User: The target is the chaperone NapD from Denitratisoma: MDLVNRSAAFPVIPERQTVNLLSAILLAHPSGLESLRTALMALPGVEVHAASPQGKLIITLETTDDAETMSMFEAIGKMDEVLSATMVYHQTESDPDKEFSYETDAA

The starting binder is this antibody Fv: VH: QVQLVQSGAEVKKPGASVKVSCKASGYTFTDSVIHWVRQAPGQGLEWMGWIAPKIDLTNFAQIFQGRVTLTRDTSISTAYMDLNRLKSDDTAVYYCARRFASYDGGGYRLDEVWGAGTTVTVSS VL: DIQMTQSPSSLSASVGDRVTITCQASQDISSKLNWYQQQPGKAPKLLIYDASSLQTGVPSRFSGSGSGTDFTFTISSLQPEDIGTYYCQQHKRLYTFGGGTKLEIK

Predicted structure:
């Protein structure tokens, strides 16, 4: 017996989609890398795209507004494990090698 | 074992405030995020907000903006949820939950542990 | 906030039945959707994270699928201990729970 409801779904009123995306490169002590990845992965809206053994991480922050995004970026930059945080804006295209979907350390 | 122990039940009058505590044990308190979720009698789950204890960063559901405050004391591994200007429809069980994300070389993992809940009753 | 529409709101099924629950997001949430089980009188329990990843210790009869706005949770063969209310939750931007699906065993 298939219990999937066959009733028409109620209309969902679309919300206006707000996208606020920040890309950043973090440098961290190699000894603090796993602790930093754990802390970053716990933060809602944060994605870790790459992390090298040398302590270079590529992350994105996606939130609903600029103030929240900047507050989060500033807080991340203050973590003990983070040596530097560099904001990178690429609103149109990523690195061409990245567009070919290779999963490599971002050296 | 990871455990979240919440403070006891509260009875409040409309207009008052309540502070619920969530004491963590069995893990490094600053390595994860604490979420607060409530559930009114016979109703569904309603997310309230989260706090990242390591950096004292918070965020809230829109309907709680200005009424809820999330704090923590890292020296005693405890998170707090304050809700002010209480109304009768704030009567609910309030849960804290620890969300922990890790990568162990073999893949991504997510783990959650929930407190047993704190009943808050708001009545005249 | 991203709204989550969960259906059905309740259902009743027999042991051994295939059970399907759906969630629809008001906007694209990629695969950032979790499924929870809440048994009567207990705190919620995470079953599936990020649409299809099974939490450790969760029986393989539970599964999830979908991406974008449409998500499906399935119990392949219902067991007596699966009674409870099931919730989806998006975590793409903040957090939002669906309205829940109360599952009863005939």
């Amino acid at each position: 017996m298939d219990l999937v409801n066959r009733s028409a779904a109620f209309p969902v009123i679309p919300e206006r989609q707000t996208v606020n995306l920040l890309s950043a490169i973090l440098l961290a002590h190699p000894s603090g890398l796993e602790s930093l990845r754990t802390a970053l992965m716990a933060l809602p809206g944060v994605e870790v795209h790459a992390a090298s053994p040398q302590g270079k991480l590529i992350i994105t922050l996606e939130t609903t507004d600029d103030a929240e995004t900047m507050s989060m970026f500033e807080a991340i930059g203050k973590m003990d494990e983070v040596l530097s945080a560099t904001m990178v804006y690429h609103q149109t295209e990523s690195d061409p090698d990245k567009e070919f979907s290779y999963e490599t350390d971002a050296a | 074992q990871v455990q979240l122990v919440q403070s006891g039940a509260e009875v409040k009058k409309p207009g008052a405030s309540v502070k619920v505590s969530c004491k963590a044990s069995g893990y490094t308190f600053t390595d994860s995020v604490i979420h607060w979720v409530r559930q009114a009698p016979g109703q569904g789950l309603e997310w309230m907000g989260w706090i990242a204890p390591k950096i004292d960063l918070t965020n809230f559901a829109q309907i709680f903006q200005g009424r809820v405050t999330l704090t923590r004391d890292t020296s005693i591994s405890t998170a707090y949820m304050d809700l002010n200007r209480l109304k009768s429809d704030d009567t609910a069980v309030y849960y804290c939950a620890r969300r922990f994300a890790s990568y162990d070389g073999g893949g991504y993992r997510l783990d959650e542990v929930w407190g047993a809940g704190t009943t808050v009753t708001v009545s005249s | 906030d991203i709204q989550m529409t969960q259906s059905p709101s309740s259902l009743s099924a027999s042991v051994g039945d295939r059970v399907t629950i759906t969630c629809q997001a008001s906007q694209d949430i990629s695969s950032k959707l979790n499924w929870y089980q809440q048994q009567p009188g207990k705190a919620p329990k995470l079953l599936i994270y990020d649409a299809s990843s099974l939490q450790t210790g969760v029986p393989s009869r539970f599964s999830g699928s979908g991406s974008g706005t449409d998500f499906t949770f399935t119990i392949s063969s219902l067991q007596p201990e699966d009674i409870g209310t099931y919730y989806c939750q998006q975590h793409k931007r903040l957090y939002t729970f669906g309205g829940g699906t109360k599952l009863e065993i005939k």

Where on the target is the site?

Model: It spans a helical stretch from Ser35 to Ala42, the loop residues Leu43 and Pro44, and a second helical stretch including Glu68, Met72 and Ala75. Around these lie Arg16 to Val19, Glu47, Glu62 to Thr64, Met79 and Glu81. Binder residues are labelled VH or VL and numbered sequentially along each chain, and the others belong to the target.

All structures and outcomes here are computed, not measured. Each variant is built on and compared with the baseline, the best design so far. At first that is the starting design, which has no reliable pose on the target.

User: What does VH Ser32Trp, in CDR-H1, do?

Model: Without a settled pose, the serine has no contacts to assign. The substitution is predicted to be deleterious and is dropped. The variant also lacks a reliable pose, so contacts cannot explain the difference.

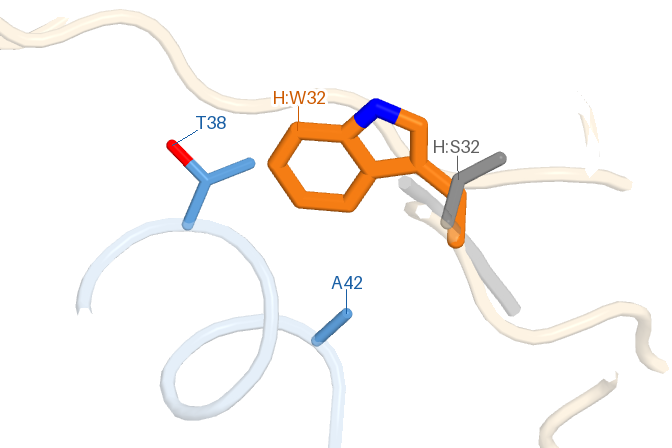
VH Ser32Trp is shown with target Thr38 and Ala42, with the old side chain in gray, the new one in orange and target residues in blue. Throughout, dashed lines are the polar contacts of just the one model drawn; the description keeps to bonds found in a majority of the models.

User: And VH Tyr103Glu, in CDR-H3?

Model: The tyrosine likewise has no defined contacts. The modelled interaction gets stronger, and this variant becomes the baseline. A pose now emerges, with VH Glu103 forming a salt bridge to the target's Arg37 and resting against Met41. Pairing opposite charges, which tyrosine cannot do, probably helps fix the loop in place.

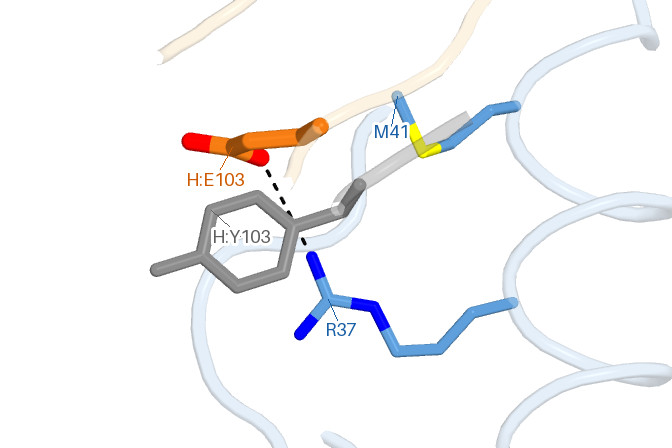
VH Tyr103Glu is shown with target Arg37 and Met41.

User: What about VH Lys54Leu, in CDR-H2?

Model: The lysine lies against the target's Ala39 and Met79 and makes a salt bridge with Glu81. Replacing it brings a large predicted loss, so lysine stays. The variant has no dependable pose. Leucine can offer nonpolar contact but no charge, which suggests that the bond to Glu81 helps anchor the complex.

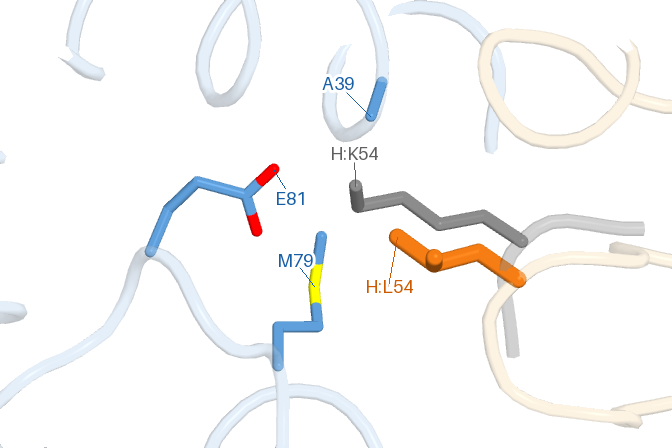
VH Lys54Leu is shown with target Ala39, Met79 and Glu81.

User: How does VL Asp28Thr, in CDR-L1, fare?

Model: The aspartate only grazes the target's Pro14. The substitution is predicted to be neutral, and the baseline is unchanged. Threonine makes no consistent contact, so this position probably sits too far out to matter much.

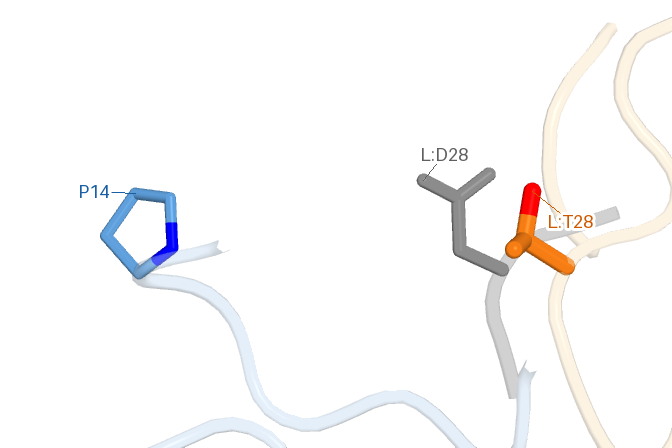
VL Asp28Thr is shown with target Pro14.

User: Suppose VH Asp31Gln and VH Ser32Arg are made together.

Model: In CDR-H1, the aspartate rests on the target's Thr38 and the serine brushes Ala42. The pair is strongly disfavored by the calculation and is discarded. No reliable pose remains. Both new side chains are longer and may crowd the helix, though their effects cannot be separated.

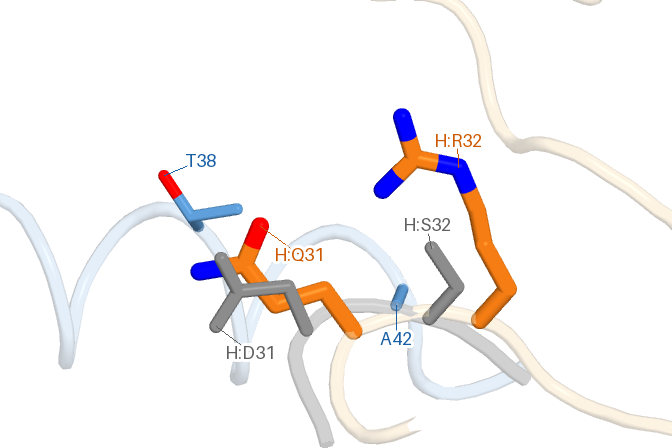
VH Asp31Gln and VH Ser32Arg are shown with target Thr38 and Ala42.

User: What happens with VH Val33Tyr plus VH Glu103Asp?

Model: The CDR-H1 valine sits against the target's Ala42 and Leu43, while the glutamate pairs with Arg37 and touches Met41. The modelled interaction gets much weaker, so neither is kept. The pose becomes uncertain. Tyrosine may be too bulky for the valine's space, or the shorter aspartate may struggle to reach Arg37, or both.

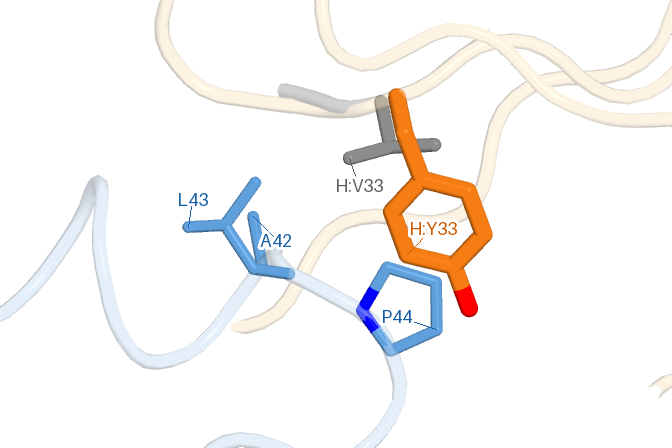
VH Val33Tyr is shown with target Ala42, Leu43 and Pro44.

User: And VH Lys54Asp with VH Ser102Gln?

Model: The lysine contacts the target's Ala39, Met79 and Glu81, and the CDR-H3 serine just reaches Met41. This is a large predicted loss, and the baseline stands. The variant has no settled pose. Aspartate would put a negative charge near Glu81, a plausible source of repulsion, although the glutamine may contribute too.

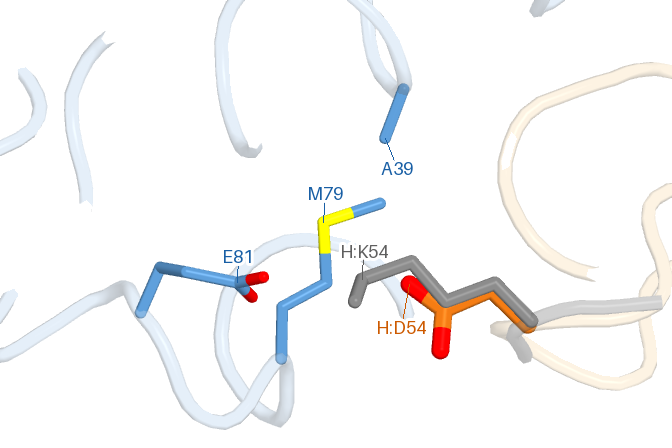
VH Lys54Asp is shown with target Ala39, Met79 and Glu81, with the variant laid onto the earlier design's pose.

User: What does VH Ser32Tyr do alone?

Model: The serine makes only glancing contact with the target's Ala42. The substitution is predicted to be strongly deleterious and is set aside. The pose is no longer reliable. Tryptophan, arginine (in a pair) and tyrosine have all fared poorly here, suggesting little room for a large side chain.

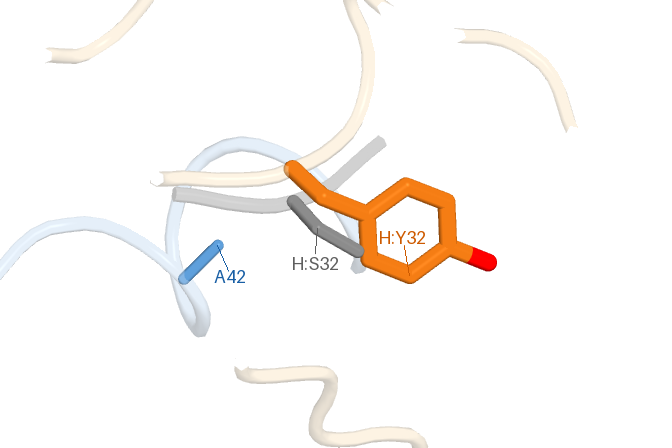
VH Ser32Tyr is shown with target Ala42.

User: How about VH Trp50Met and VH Asn59Ser, both in CDR-H2?

Model: The tryptophan lies against the target's Pro44 and Met72, and the asparagine hydrogen-bonds to Glu68. The calculation strongly disfavors the pair, so both original residues stay. No dependable pose is found. Methionine lacks the broad ring and serine has less reach, so either could loosen the fit.

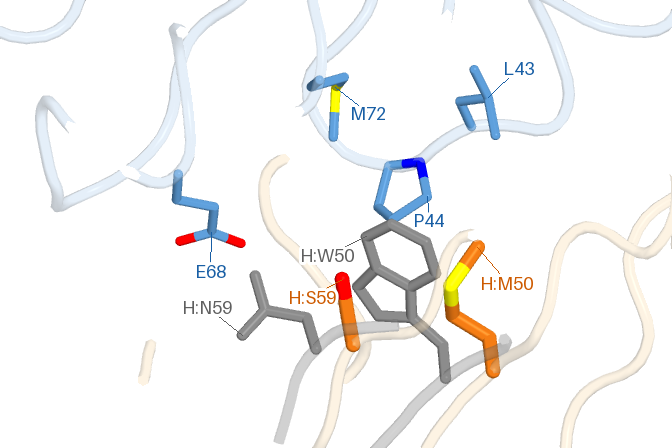
VH Trp50Met and VH Asn59Ser are shown with target Leu43, Pro44, Glu68 and Met72.

User: What about VH Ser102Val with VL Arg93Lys?

Model: The serine skims the target's Met41, and the arginine, in CDR-L3, rests on Thr64. The modelled interaction becomes far weaker, and the variant is dropped. It has no reliable pose, and the modest contacts of the old residues do not explain so large an effect. Branched valine might disturb CDR-H3, but neither substitution is tested alone.

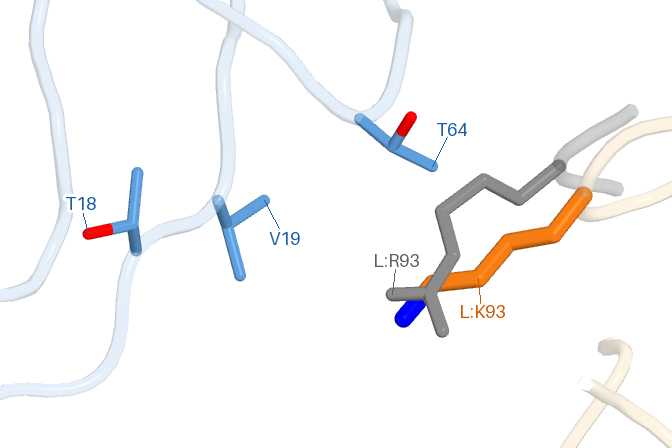
VL Arg93Lys is shown with target Thr18, Val19 and Thr64.

User: And VL Lys92Arg with VL Leu94Arg, in CDR-L3?

Model: The lysine has a salt bridge to the target's Glu62, while the leucine hardly reaches Glu68. Together the substitutions give a large predicted gain and form the new baseline. VL Arg92 keeps the bridge and also packs against Glu62, VL Arg94 adds a bridge to Glu68, and VL Arg93 gains contact with Val19. Long, positive side chains appear to suit this acidic patch, though the credit belongs to the pair.

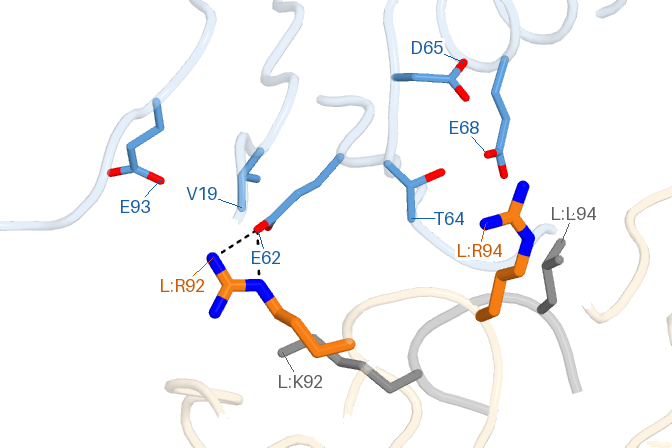
VL Lys92Arg and VL Leu94Arg are shown with target residues including Val19, Glu62, Thr64 and Glu68.

User: On that baseline, what does VH Lys54Val do?

Model: The lysine still touches the target's Ala39 and Met79 and pairs with Glu81. Valine is predicted to be strongly deleterious and is not kept. It makes no lasting target contact. CDR-L3 contacts shift too: VL Arg92 loses its packing on Glu62, and VL Arg93 trades Val19 for Thr63. As with leucine and aspartate, losing the lysine's reach and positive charge is the likely cause.

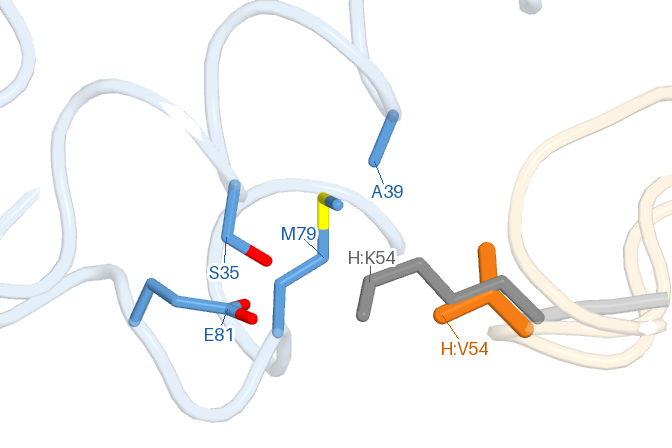
VH Lys54Val is shown with target Ser35, Ala39, Met79 and Glu81.

User: What comes of VH Ala52Met plus VH Ala101Ser?

Model: The first alanine, in CDR-H2, only brushes the target's Leu43, and the second, in CDR-H3, sits against Met41. The pair is favored by the calculation and becomes the baseline. VH Met52 spreads across Ala39, Ala42 and Leu43, while VH Ser101 touches Met41 only lightly.

Elsewhere, VH Trp50 gains contact with Leu43 and VL Arg94 hydrogen-bonds to Thr64, while packing is lost between VH Phe100 and Thr38 and between VL Arg92 and Glu62. Methionine filling a nonpolar space is a plausible reason for the gain, but this variant does not isolate it.

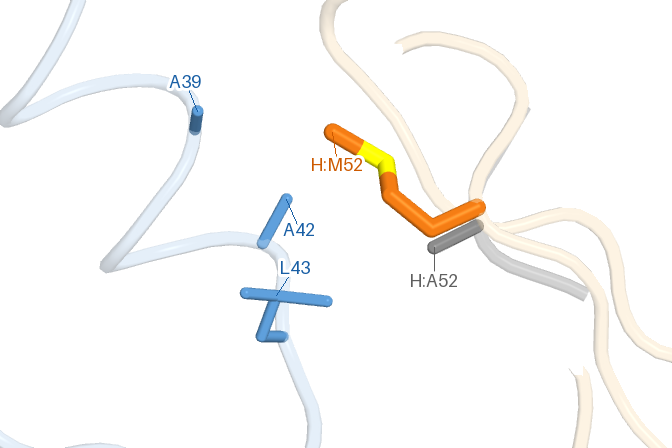
VH Ala52Met is shown with target Ala39, Ala42 and Leu43.

User: What about VL Arg93Leu?

Model: The arginine now hydrogen-bonds to the backbone of the target's Gln17, lies against Thr18 and Val19, and forms a salt bridge with Glu62. The substitution is predicted to be beneficial and is carried forward. Leucine nestles among Gln17, Val19, Glu62, Thr63 and Thr64. The backbone of VL Asp1 gains a hydrogen bond to Gln17, and VL Gln27 packs against that residue and bonds to its backbone. A compact nonpolar fit seems to be worth more here than charge, perhaps because VL Arg92 already pairs with Glu62.

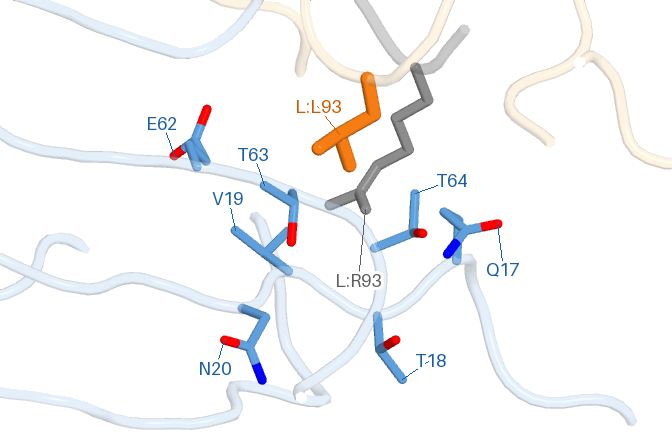
VL Arg93Leu is shown with target residues including Gln17, Val19, Glu62, Thr63 and Thr64.

User: And VH Met52Thr?

Model: The methionine covers the target's Ala39, Ala42 and Leu43. The modelled interaction gets weaker, so methionine stays. Threonine reaches only Leu43, while VH Trp50 loses contact with Leu43 and Met72, and VL Tyr95 with Pro44. This single substitution supports the idea that a long nonpolar side chain fills the space and helps seat its neighbors.

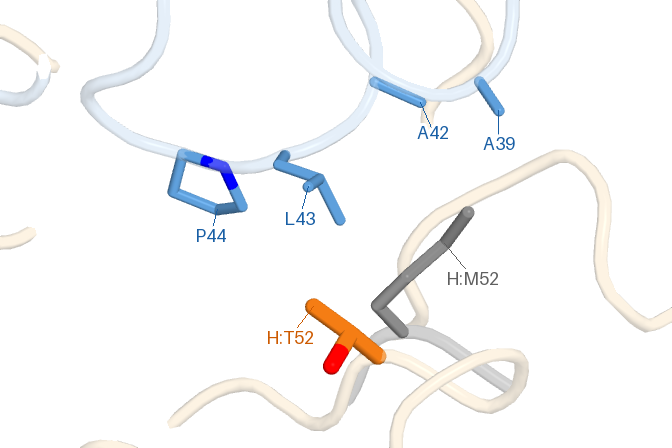
VH Met52Thr is shown with target Ala39, Ala42, Leu43 and Pro44.

User: How does VL Leu93His fare?

Model: The leucine touches the target's Gln17, Val19 and Glu62 to Thr64. Histidine gives a predicted loss and is not adopted. It retains Val19, Glu62 and Thr64 but misses Gln17 and Thr63, and the hydrogen bonds from VL Asp1 and VL Gln27 to Gln17 disappear. A flat, polar ring probably fits this spot less well than leucine.

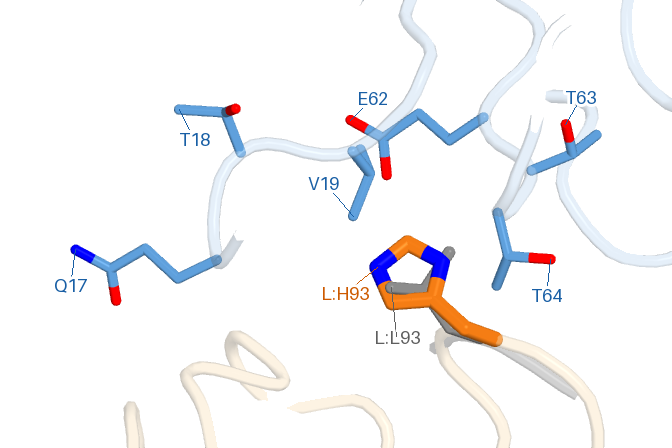
VL Leu93His is shown with target Gln17, Thr18, Val19, Glu62, Thr63 and Thr64.

User: Which design is best overall?

Model: The one combining VH Ala52Met, Ala101Ser and Tyr103Glu with VL Lys92Arg, Arg93Leu and Leu94Arg. Its modelled interaction is much stronger than that of the starting design, and its pose is predicted with confidence, although whether it really binds is unknown.

Its sequence is: VH: QVQLVQSGAEVKKPGASVKVSCKASGYTFTDSVIHWVRQAPGQGLEWMGWIMPKIDLTNFAQIFQGRVTLTRDTSISTAYMDLNRLKSDDTAVYYCARRFSSEDGGGYRLDEVWGAGTTVTVSS VL: DIQMTQSPSSLSASVGDRVTITCQASQDISSKLNWYQQQPGKAPKLLIYDASSLQTGVPSRFSGSGSGTDFTFTISSLQPEDIGTYYCQQHRLRYTFGGGTKLEIK

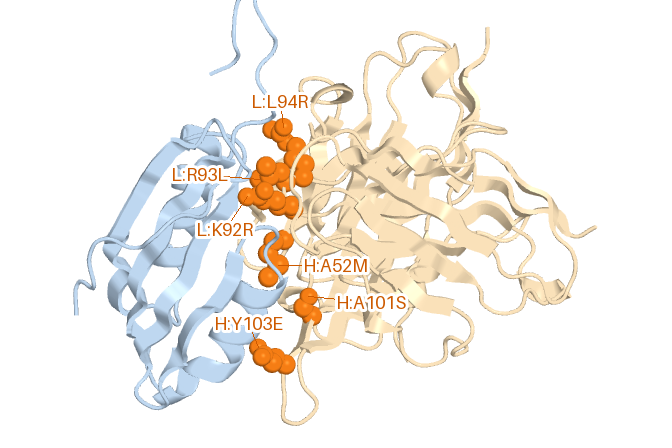
The whole final complex is shown with the target in pale blue, the binder in pale orange and the side chains that differ from the start as orange spheres.

User: So what does this target want from a binder?

Model: The predictions favor a nonpolar center ringed by matched charges. At the center, VH Trp50 and Met52 cover the target's Ala39, Ala42, Leu43, Pro44 and Met72, supported by VH Val33, Ile55 and Leu57 and VL Tyr95. Around it, they favor glutamate at VH 103 for the target's Arg37, lysine at VH 54 for Glu81, and arginines at VL 92 and 94 for Glu62 and Glu68. VL Lys32 also pairs with Glu47, and VH Asn59 bonds to Glu68. At VL 93, beside the target's Val19, leucine is preferred to arginine or histidine.

The calculation disfavors bulk at VH 32, uncharged or acidic replacements for VH Lys54, and shortening VH Met52 to threonine. Changes at VH 31, 33, 50, 59 and 102, like aspartate at VH 103 and lysine at VL 93, appear only in disfavored pairs, so they call for caution, but their individual effects remain unresolved.